# Side-chain changes in a nanobody against a Mesorhizobium DUF72 protein

Target, a DUF72 domain-containing protein from Mesorhizobium: MEKHRCFVGTAGWGIPSRYKDLFPGSGAHLERYSGRLAGVEINSSFYKPHRRETYERWTHSVPEDFRFCVKVPRAVTHEHRLADCEDLIGAFLGQAGGLGRKLAVLLVQLPPSLSFEPRVTEEFFGLLRKQTGSKIACEPRHASWFEQDADALLTGFRVARVAADPARVPAAATPSGWPGLVYFRLHGAPRIYYSDYDTDSLIAIRQRLDAASAAGAEVWCIFDNTVKGHALGNALAIDVMAPQITFNSRNARPSATRLYPNAAQSTVR

Starting nanobody (VHH): EVQLVESGGGLVQAGGSLRLSCVASGITVKLRAMAWYRQPPGNERDWVATILLERLMYADSVKGRFTVSRDNAKNTLYLQMNSLEPEDTATYYCWDQRSRIWGQGTLVTVSS

Folding the sequences together gives this model.
């Protein structure tokens, strides 16, 4: 089975009422979501642990080509600040491992106050690499992580650095770290978590996804502007700009699910 | 079964206009995220325009000249193309996101 190379989705799988008709069916929200989008970021894991059986139920409710990203718990990143995490990581991986082969990415989002500490960071990602073969994306938010030392350490552990919008520092807008994964987290601007991305922004985002995919990376694009329900509409709009190849069309043969570099340039607004 | 049938292509002089239609069966166009693509001779398919509920989006190369719309009573998606240029010459395809089905295409040729 051919793998998706670009996963566009949202943080969580809520379906706001204005989008219900685009996600038909009588099943649970995740099942309906997975009929239209091929990836999702599980964020509830940040706030509370889920039992392994919950992850097993989720993975069984979605198609074989669907993939999950799971956010590492707050206890690891925000409370322990990456230190002394052996038991926490073991418990988390035991739980999230219920996703099986559909667990694609672990997201390590750091608090804005957590500065880069080389020894702590090396120990943490060393521990994580020993326990999982999953791809890892790190979203640091303190300026000290955007220097050469931090970037080299992430790359050495095969950890991608998240491209975030809005960016707390200019470098945070650009993906870096390990080049095999490019992970975009789009929180909404100008009102973080609230704002709907306008058409110009969505076209620009699509172009960045296409460029990263053309360079050979697995690409994730996650909309986290969920407070007013805009994330799902933004994800659908991006997905429509780059259709997947390989339906057995009765009327036509698509040429390829090839993403065009520079497929569009937006000048609106 | 989902079927999309494009029509309205033809030969037009630069500066002219055409309206393309995509008649759908097996789906309700009001309830779909749908798009127009075009394939210039010898090239890959390029995204042209999208309609997603009330959101209309256009590639930069066609913005201000092309308008996507739909007529829900006729279950038809439209592409109004104005101020046509020779580089708009392509086979134009209608596409439905949910089914991933393409239409057969309709050829537009813009002569100078």
């Amino acid at each position: 089975m051919e793998k998706h190379r670009c996963f566009v989705g949202t943080a969580g799988w809520g379906i706001p009422s204005r989008y219900k008709d685009l996600f038909p069916g009588s099943g649970a929200h995740l099942e309906r979501y997975s009929g239209r989008l091929a990836g999702v970021e599980i964020n509830s894991s940040f706030y509370k642990p889920h039992r392994r059986e919950t992850y097993e139920r989720w993975t069984h409710s979605v198609p074989e080509d669907f993939r999950f990203c799971v956010k590492v718990p707050r206890a690891v990143t925000h409370e322990h600040r990456l230190a002394d995490c052996e038991d926490l990581i073991g418990a988390f991986l035991g739980q999230a491992g219920g996703l099986g082969r559909k667990l694609a990415v672990l997201l390590v989002q750091l608090p804005p106050s957590l500065s880069f500490e080389p020894r702590v960071t090396e120990e943490f990602f060393g521990l994580l690499r020993k326990q999982t073969g999953s791809k890892i994306a790190c979203e640091p938010r303190h300026a000290s992580w955007f220097e050469q030392d931090a970037d080299a350490l992430l790359t050495g552990f095969r950890v991608a650095r998240v491209a975030a919008d809005p960016a707390r520092v200019p470098a945070a807008a650009t993906p870096s770290g390990w080049p095999g994964l490019v992970y975009f987290r789009l929180h909404g601007a100008p009102r973080i978590y609230y704002s709907d991305y306008d058409t110009d922004s969505l076209i620009a985002i699509r172009q960045r996804l296409d460029a990263a995919s053309a360079a050979g990376a697995e690409v994730w694009c996650i909309f986290d502007n969920t407070v007013k329900g805009h994330a799902l509409g933004n994800a659908l709009a991006i997905d429509v700009m780059a259709p997947q190849i390989t339906f057995n069309s009765r009327n036509a043969r698509p040429s390829a699910t090839r993403l065009y570099p520079n497929a569009a340039q937006s000048t609106v607004r | 079964e989902v079927q999309l049938v494009e029509s309205g292509g033809g030969l037009v002089q630069a500066g002219g206009s055409l309206r393309l239609s995509c008649v759908a069966s097996g789906i309700t166009v009001k309830l779909r995220a749908m798009a127009w693509y075009r394939q210039p001779p010898g090239n890959e398919r390029d995204w042209v325009a999208t309609i997603l509920l009330e959101r209309l989006m256009y590639a930069d190369s066609v913005k201000g000249r092309f308008t996507v719309s739909r007529d829900n009573a006729k279950n038809t998606l439209y592409l109004q193309m104005n101020s046509l240029e020779p580089e708009d010459t392509a086979t134009y395809y209608c596409w439905d996101q949910r089914s991933r089905i393409w239409g057969q295409g309709t050829l537009v040729t813009v002569s100078s």

The site was mostly helical, with a hydrophobic surface that included target Y19, L22, L236, A237, V240 and M241. Near it lay target R36 and the acidic D21, D196, D200 and D239. The nanobody engaged this surface with all three CDRs and part of its framework. Numbering is sequential along each chain. Every structure and outcome here was computed, and none was measured.

Each trial altered the template, meaning the best design so far.

## Trial 1: R100N

R100N, in CDR3, left predicted affinity about the same. The arginine had only grazed target F247, and the asparagine similarly brushed target N251. The pose shifted, costing binder Y37 its hydrogen bond to the backbone of target A242. The starting design remained the template.

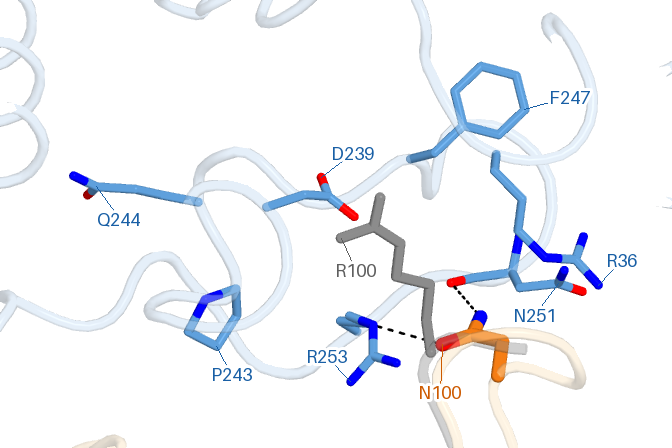
R100N near target D239, F247 and N251, with the old side chain gray, the new one orange and target residues blue. Here and below, any dashes link polar atoms that lie close in one sampled model; the text counts only contacts that most of the models share.

## Trial 2: Q97N and R98N

With Q97N and R98N in CDR3, the modelled interface improved greatly. N97 kept the glutamine's hydrogen bond to target D239 and its packing on V240. Binder R98 had rested against target P24 and R36, whereas N98 only skimmed target D21, L22 and R36. Removing a positive charge beside R36 may have relieved repulsion, although neither change was tested alone. Both entered the template.

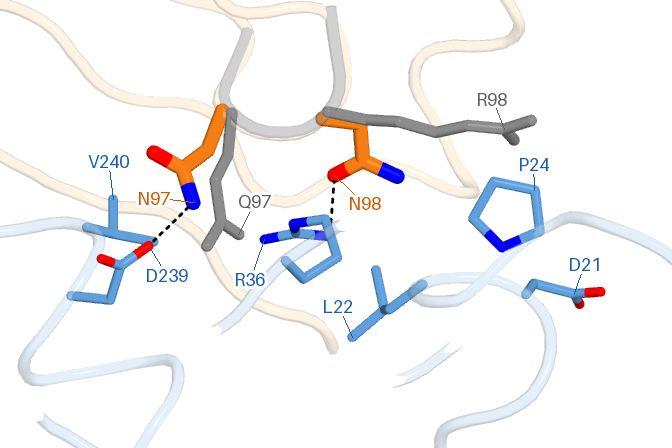
Q97N and R98N beside target P24, R36, D239 and V240, with the old binder laid onto the new pose.

## Trial 3: L31K and N98L

Pairing L31K in CDR1 with N98L in CDR3 was expected to reduce affinity. Binder L31 had packed against target D21, which the lysine hardly reached. L98 settled against target P24 and R36, and binder N97 gained a hydrogen bond to R36. These gains apparently did not cover the cost, but this trial could not separate the changes. Neither was kept.

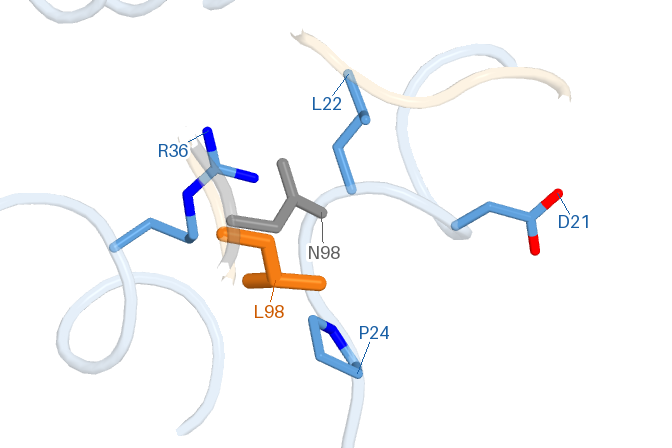
N98L with target D21, L22, P24 and R36.

## Trial 4: A33V

The predicted effect of A33V, in CDR1, was positive. Alanine had scarcely reached target L22 and V240, while valine packed against both. Its added methyl groups probably filled a small hydrophobic gap. Binder R55 lost its packing on target L202 as the pose adjusted, but V33 was carried forward.

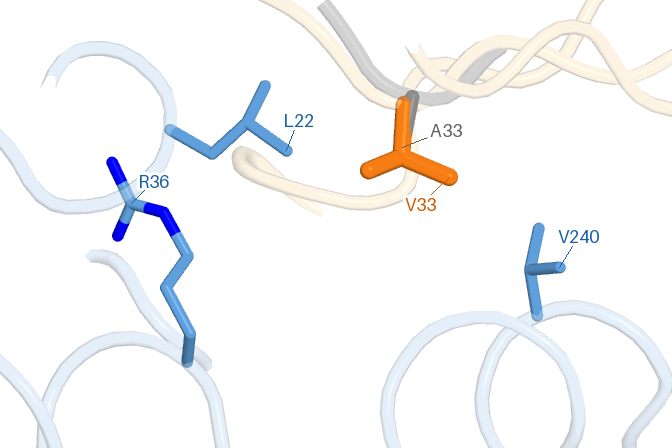
A33V beside target L22, R36 and V240.

## Trial 5: Y58F and N97H

After Y58F in CDR2 and N97H in CDR3, the modelled interface deteriorated. Binder position 58 stayed peripheral, brushing target I203 but no longer T199. H97 preserved the contacts with target D239 and V240 and also leaned on R36, while binder R100 lost a salt bridge to D239. The bulkier ring may have disturbed this polar cluster, though the missing tyrosine hydroxyl could also have mattered. The template stood.

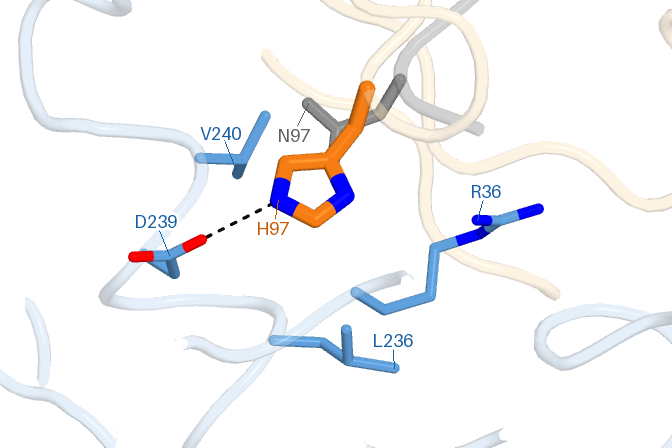
N97H among target R36, L236, D239 and V240.

## Trial 6: L31K

On its own, L31K had a negative predicted effect and was dropped. Leucine's packing on target D21 again gave way to glancing contact with D21 and L22, and binder N97 lost its hydrogen bond to target D239. Despite the opposite charges, lysine formed no salt bridge with D21, so it seems to have surrendered packing for little return.

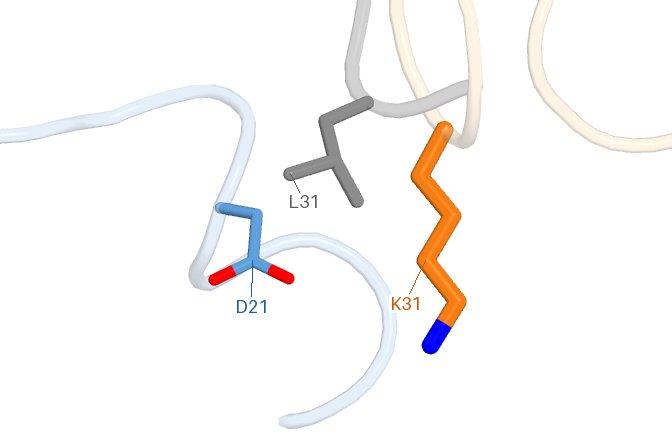
L31K next to target D21, with the old binder laid onto the new pose.

## Trial 7: L52F

L52F, in CDR2, was essentially neutral for predicted affinity. Phenylalanine retained leucine's packing on target L236 and A237 and extended it to L22 and G233. In the shifted pose, however, binder R55 and N98 lost hydrogen bonds to the backbones of target Y197 and L22, respectively. Gains and losses plausibly cancelled, and the template kept leucine.

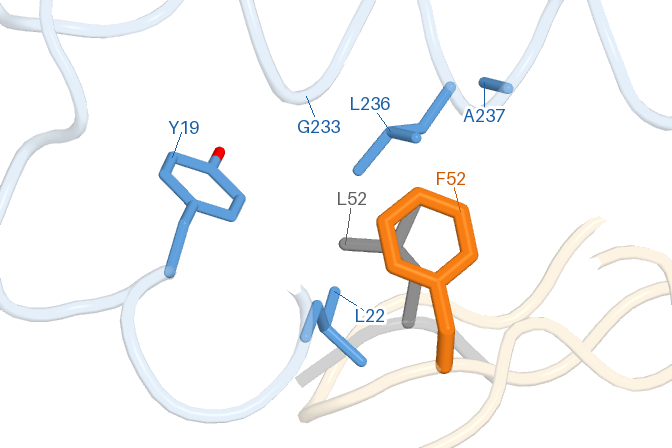
L52F with target Y19, L22, G233, L236 and A237.

## Trial 8: L53R

The CDR2 change L53R was expected to reduce affinity. Like leucine, arginine lay against target Y19 and L22, and it added a hydrogen bond to the backbone of target R18. Binder Y37 gained contacts with target M241 and P243, while binder N98 lost its bond to the target L22 backbone. The contacts do not clearly explain the result, though a charge may be poorly suited to this hydrophobic patch. Leucine stayed.

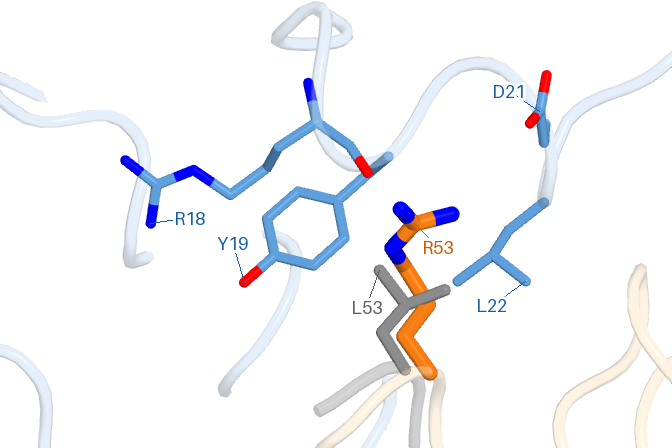
L53R alongside target R18, Y19, D21 and L22.

## Trial 9: L53W and M57I

Together, L53W and M57I in CDR2 had a strongly negative predicted effect. In the template, L53 covered target Y19 and L22, and binder M57 lay across target T199, A237 and M241. The variant could not be placed reliably, so its contacts are unknown. Tryptophan's bulk or isoleucine's branching might have spoiled the fit. Both were discarded.

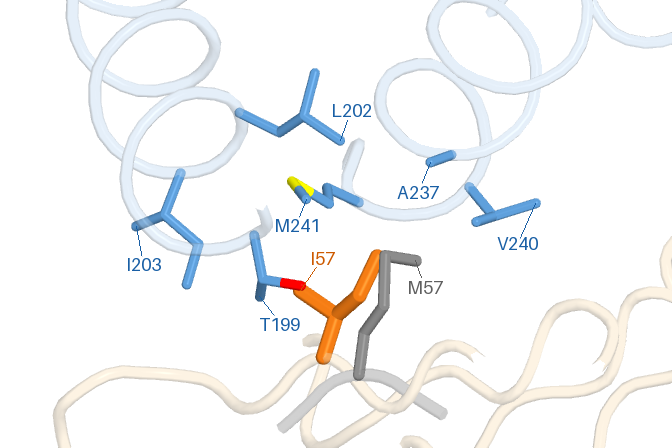
M57I with target T199, I203, A237 and M241.

## Trial 10: V33W

With V33W in CDR1, the modelled interface deteriorated sharply. Tryptophan kept valine's contacts with target L22 and V240 and also reached R36 and L236, but the pose moved. Binder R32 gained a salt bridge to target D21 as binder L31 lost its packing there. Hydrogen bonds from binder Y37 to target A242 and from binder N97 to target D239 disappeared. The space that suited valine was probably too small for an indole, and V33 remained.

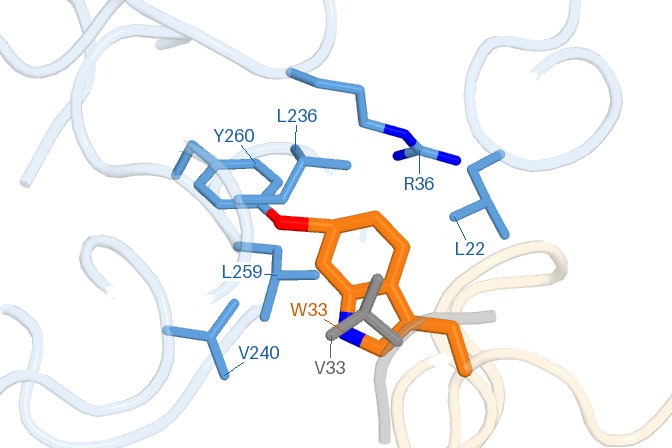
V33W among target L22, R36, L236 and V240.

## Trial 11: L56A

L56A, in CDR2, was expected to reduce affinity and was not adopted. Leucine had made only faint contact with target T199, and alanine made no consistent contact. So small a loss hardly explains the outcome. Since the pose shifted, leucine may have helped shape the loop.

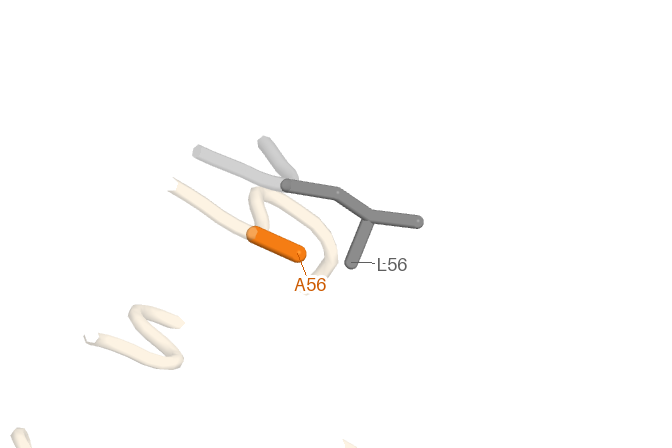
L56A, with no target residue close enough to be drawn.

## Trial 12: T50A

T50A, in CDR2, was expected to enhance affinity. Alanine packed on target V240 as threonine had, and in the adjusted pose binder R55 gained a hydrogen bond to target T199. A smaller side chain without a hydroxyl may sit more comfortably against the nonpolar valine. A50 joined the template.

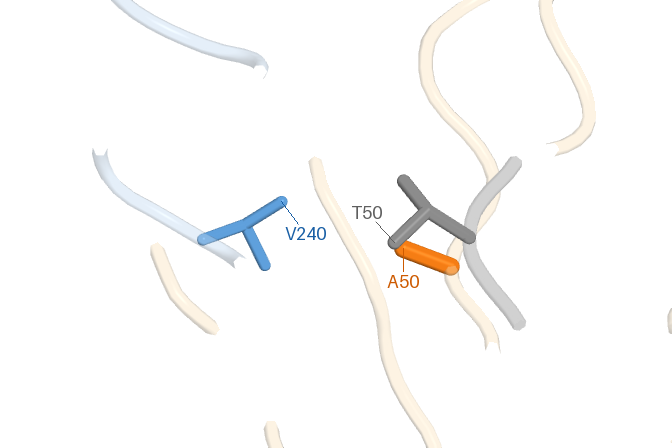
T50A beside target V240.

## Trial 13: R55K

Predicted affinity hardly moved with R55K in CDR2. Arginine had formed a salt bridge with target D196 and hydrogen bonds to T199 and the Y197 backbone. Lysine merely skirted target Y197, T199, L202 and N234, while binder R45 gained packing on target Q244. The contacts leave it unclear why losing those polar bonds cost so little. The template retained arginine.

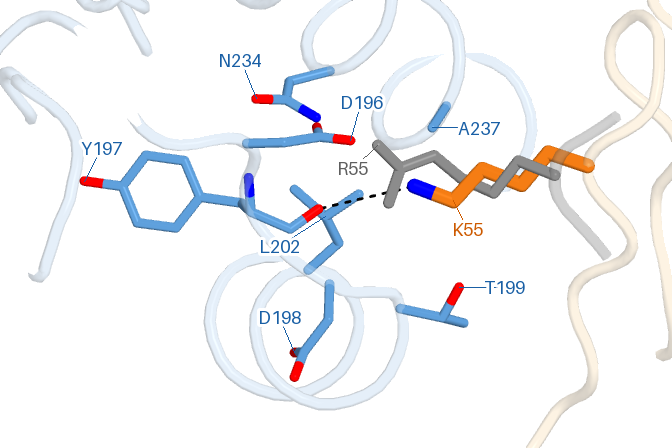
R55K near target D196, Y197, T199, L202 and N234.

## Trial 14: N98P

For N98P in CDR3, the predicted effect was strongly negative. In the template, N98 hydrogen-bonded to the backbone of target L22 and packed on R36. Proline instead packed on L22 and bonded to R36 through its own backbone. Despite new packing by binder R55 and W95, binder L31, Y37 and W47 lost contacts with target D21, A242 and I203, respectively. Proline's rigid ring may have reshaped the loop and displaced the nanobody. N98 was kept.

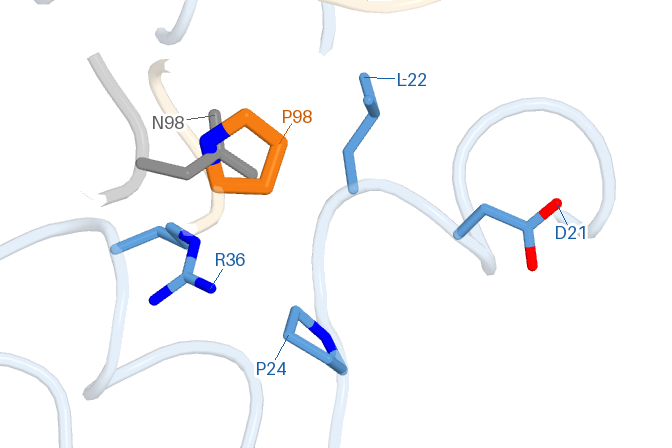
N98P with target D21, L22, P24 and R36.

## Trial 15: L53F and N97V

Combining L53F in CDR2 with N97V in CDR3 was expected to reduce affinity greatly. F53 covered target Y19 and L22 as leucine had. V97, whose side chain cannot hydrogen-bond, left target D239 and V240 for R36. The shifted pose brought new contacts, including a salt bridge from binder R32 to target D21, but binder V33 came off V240 and binder L31 off D21. Losing the polar anchor at position 97 is a plausible but unisolated cause. Neither change was kept.

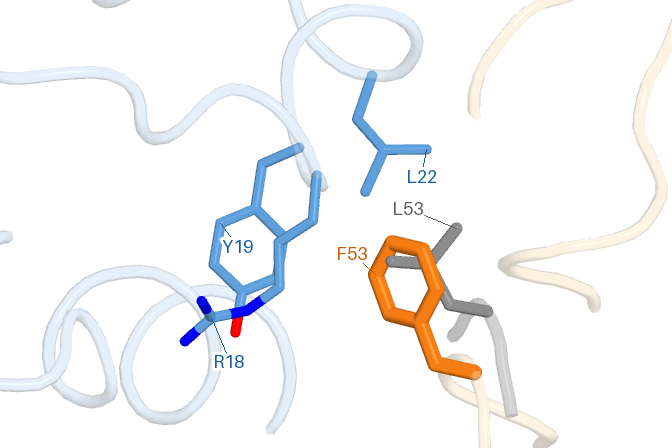
L53F beside target R18, Y19 and L22.

## The resulting design

The best design carried A33V, T50A, Q97N and R98N: EVQLVESGGGLVQAGGSLRLSCVASGITVKLRVMAWYRQPPGNERDWVAAILLERLMYADSVKGRFTVSRDNAKNTLYLQMNSLEPEDTATYYCWDNNSRIWGQGTLVTVSS

Its interface was modelled with confidence, and its predicted affinity was far better than that of the starting nanobody.

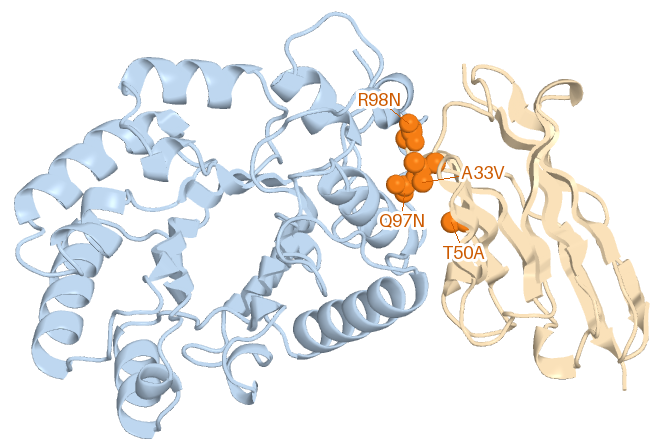
The whole complex, with the target pale blue, the binder pale orange and the side chains from A33V, T50A, Q97N and R98N as orange spheres.

## What this target wants from a binder

The predictions favor modestly sized nonpolar side chains over the target's hydrophobic surface. Binder V33 and A50 met target V240, binder L53 covered target Y19 and L22, and binder L31 packed on target D21. Binder W47, L52 and M57 extended this cover across target I203, L236, A237 and M241. Position 52 also tolerated phenylalanine.

Around that core, they favor short polar side chains at binder positions 97 and 98, bonding to target D239 and the L22 backbone. Binder Y37 bonded to the target backbone at V240 and A242. Binder R55, K63 and R100 paired with target D196, D200 and D239, respectively, although lysine served about equally at 55.

The predictions disfavor lysine at binder position 31, arginine at 53, tryptophan at 33, alanine at 56 and proline at 98. They favor filling small gaps while preserving the surrounding contacts, since extra packing at one position often came with losses elsewhere.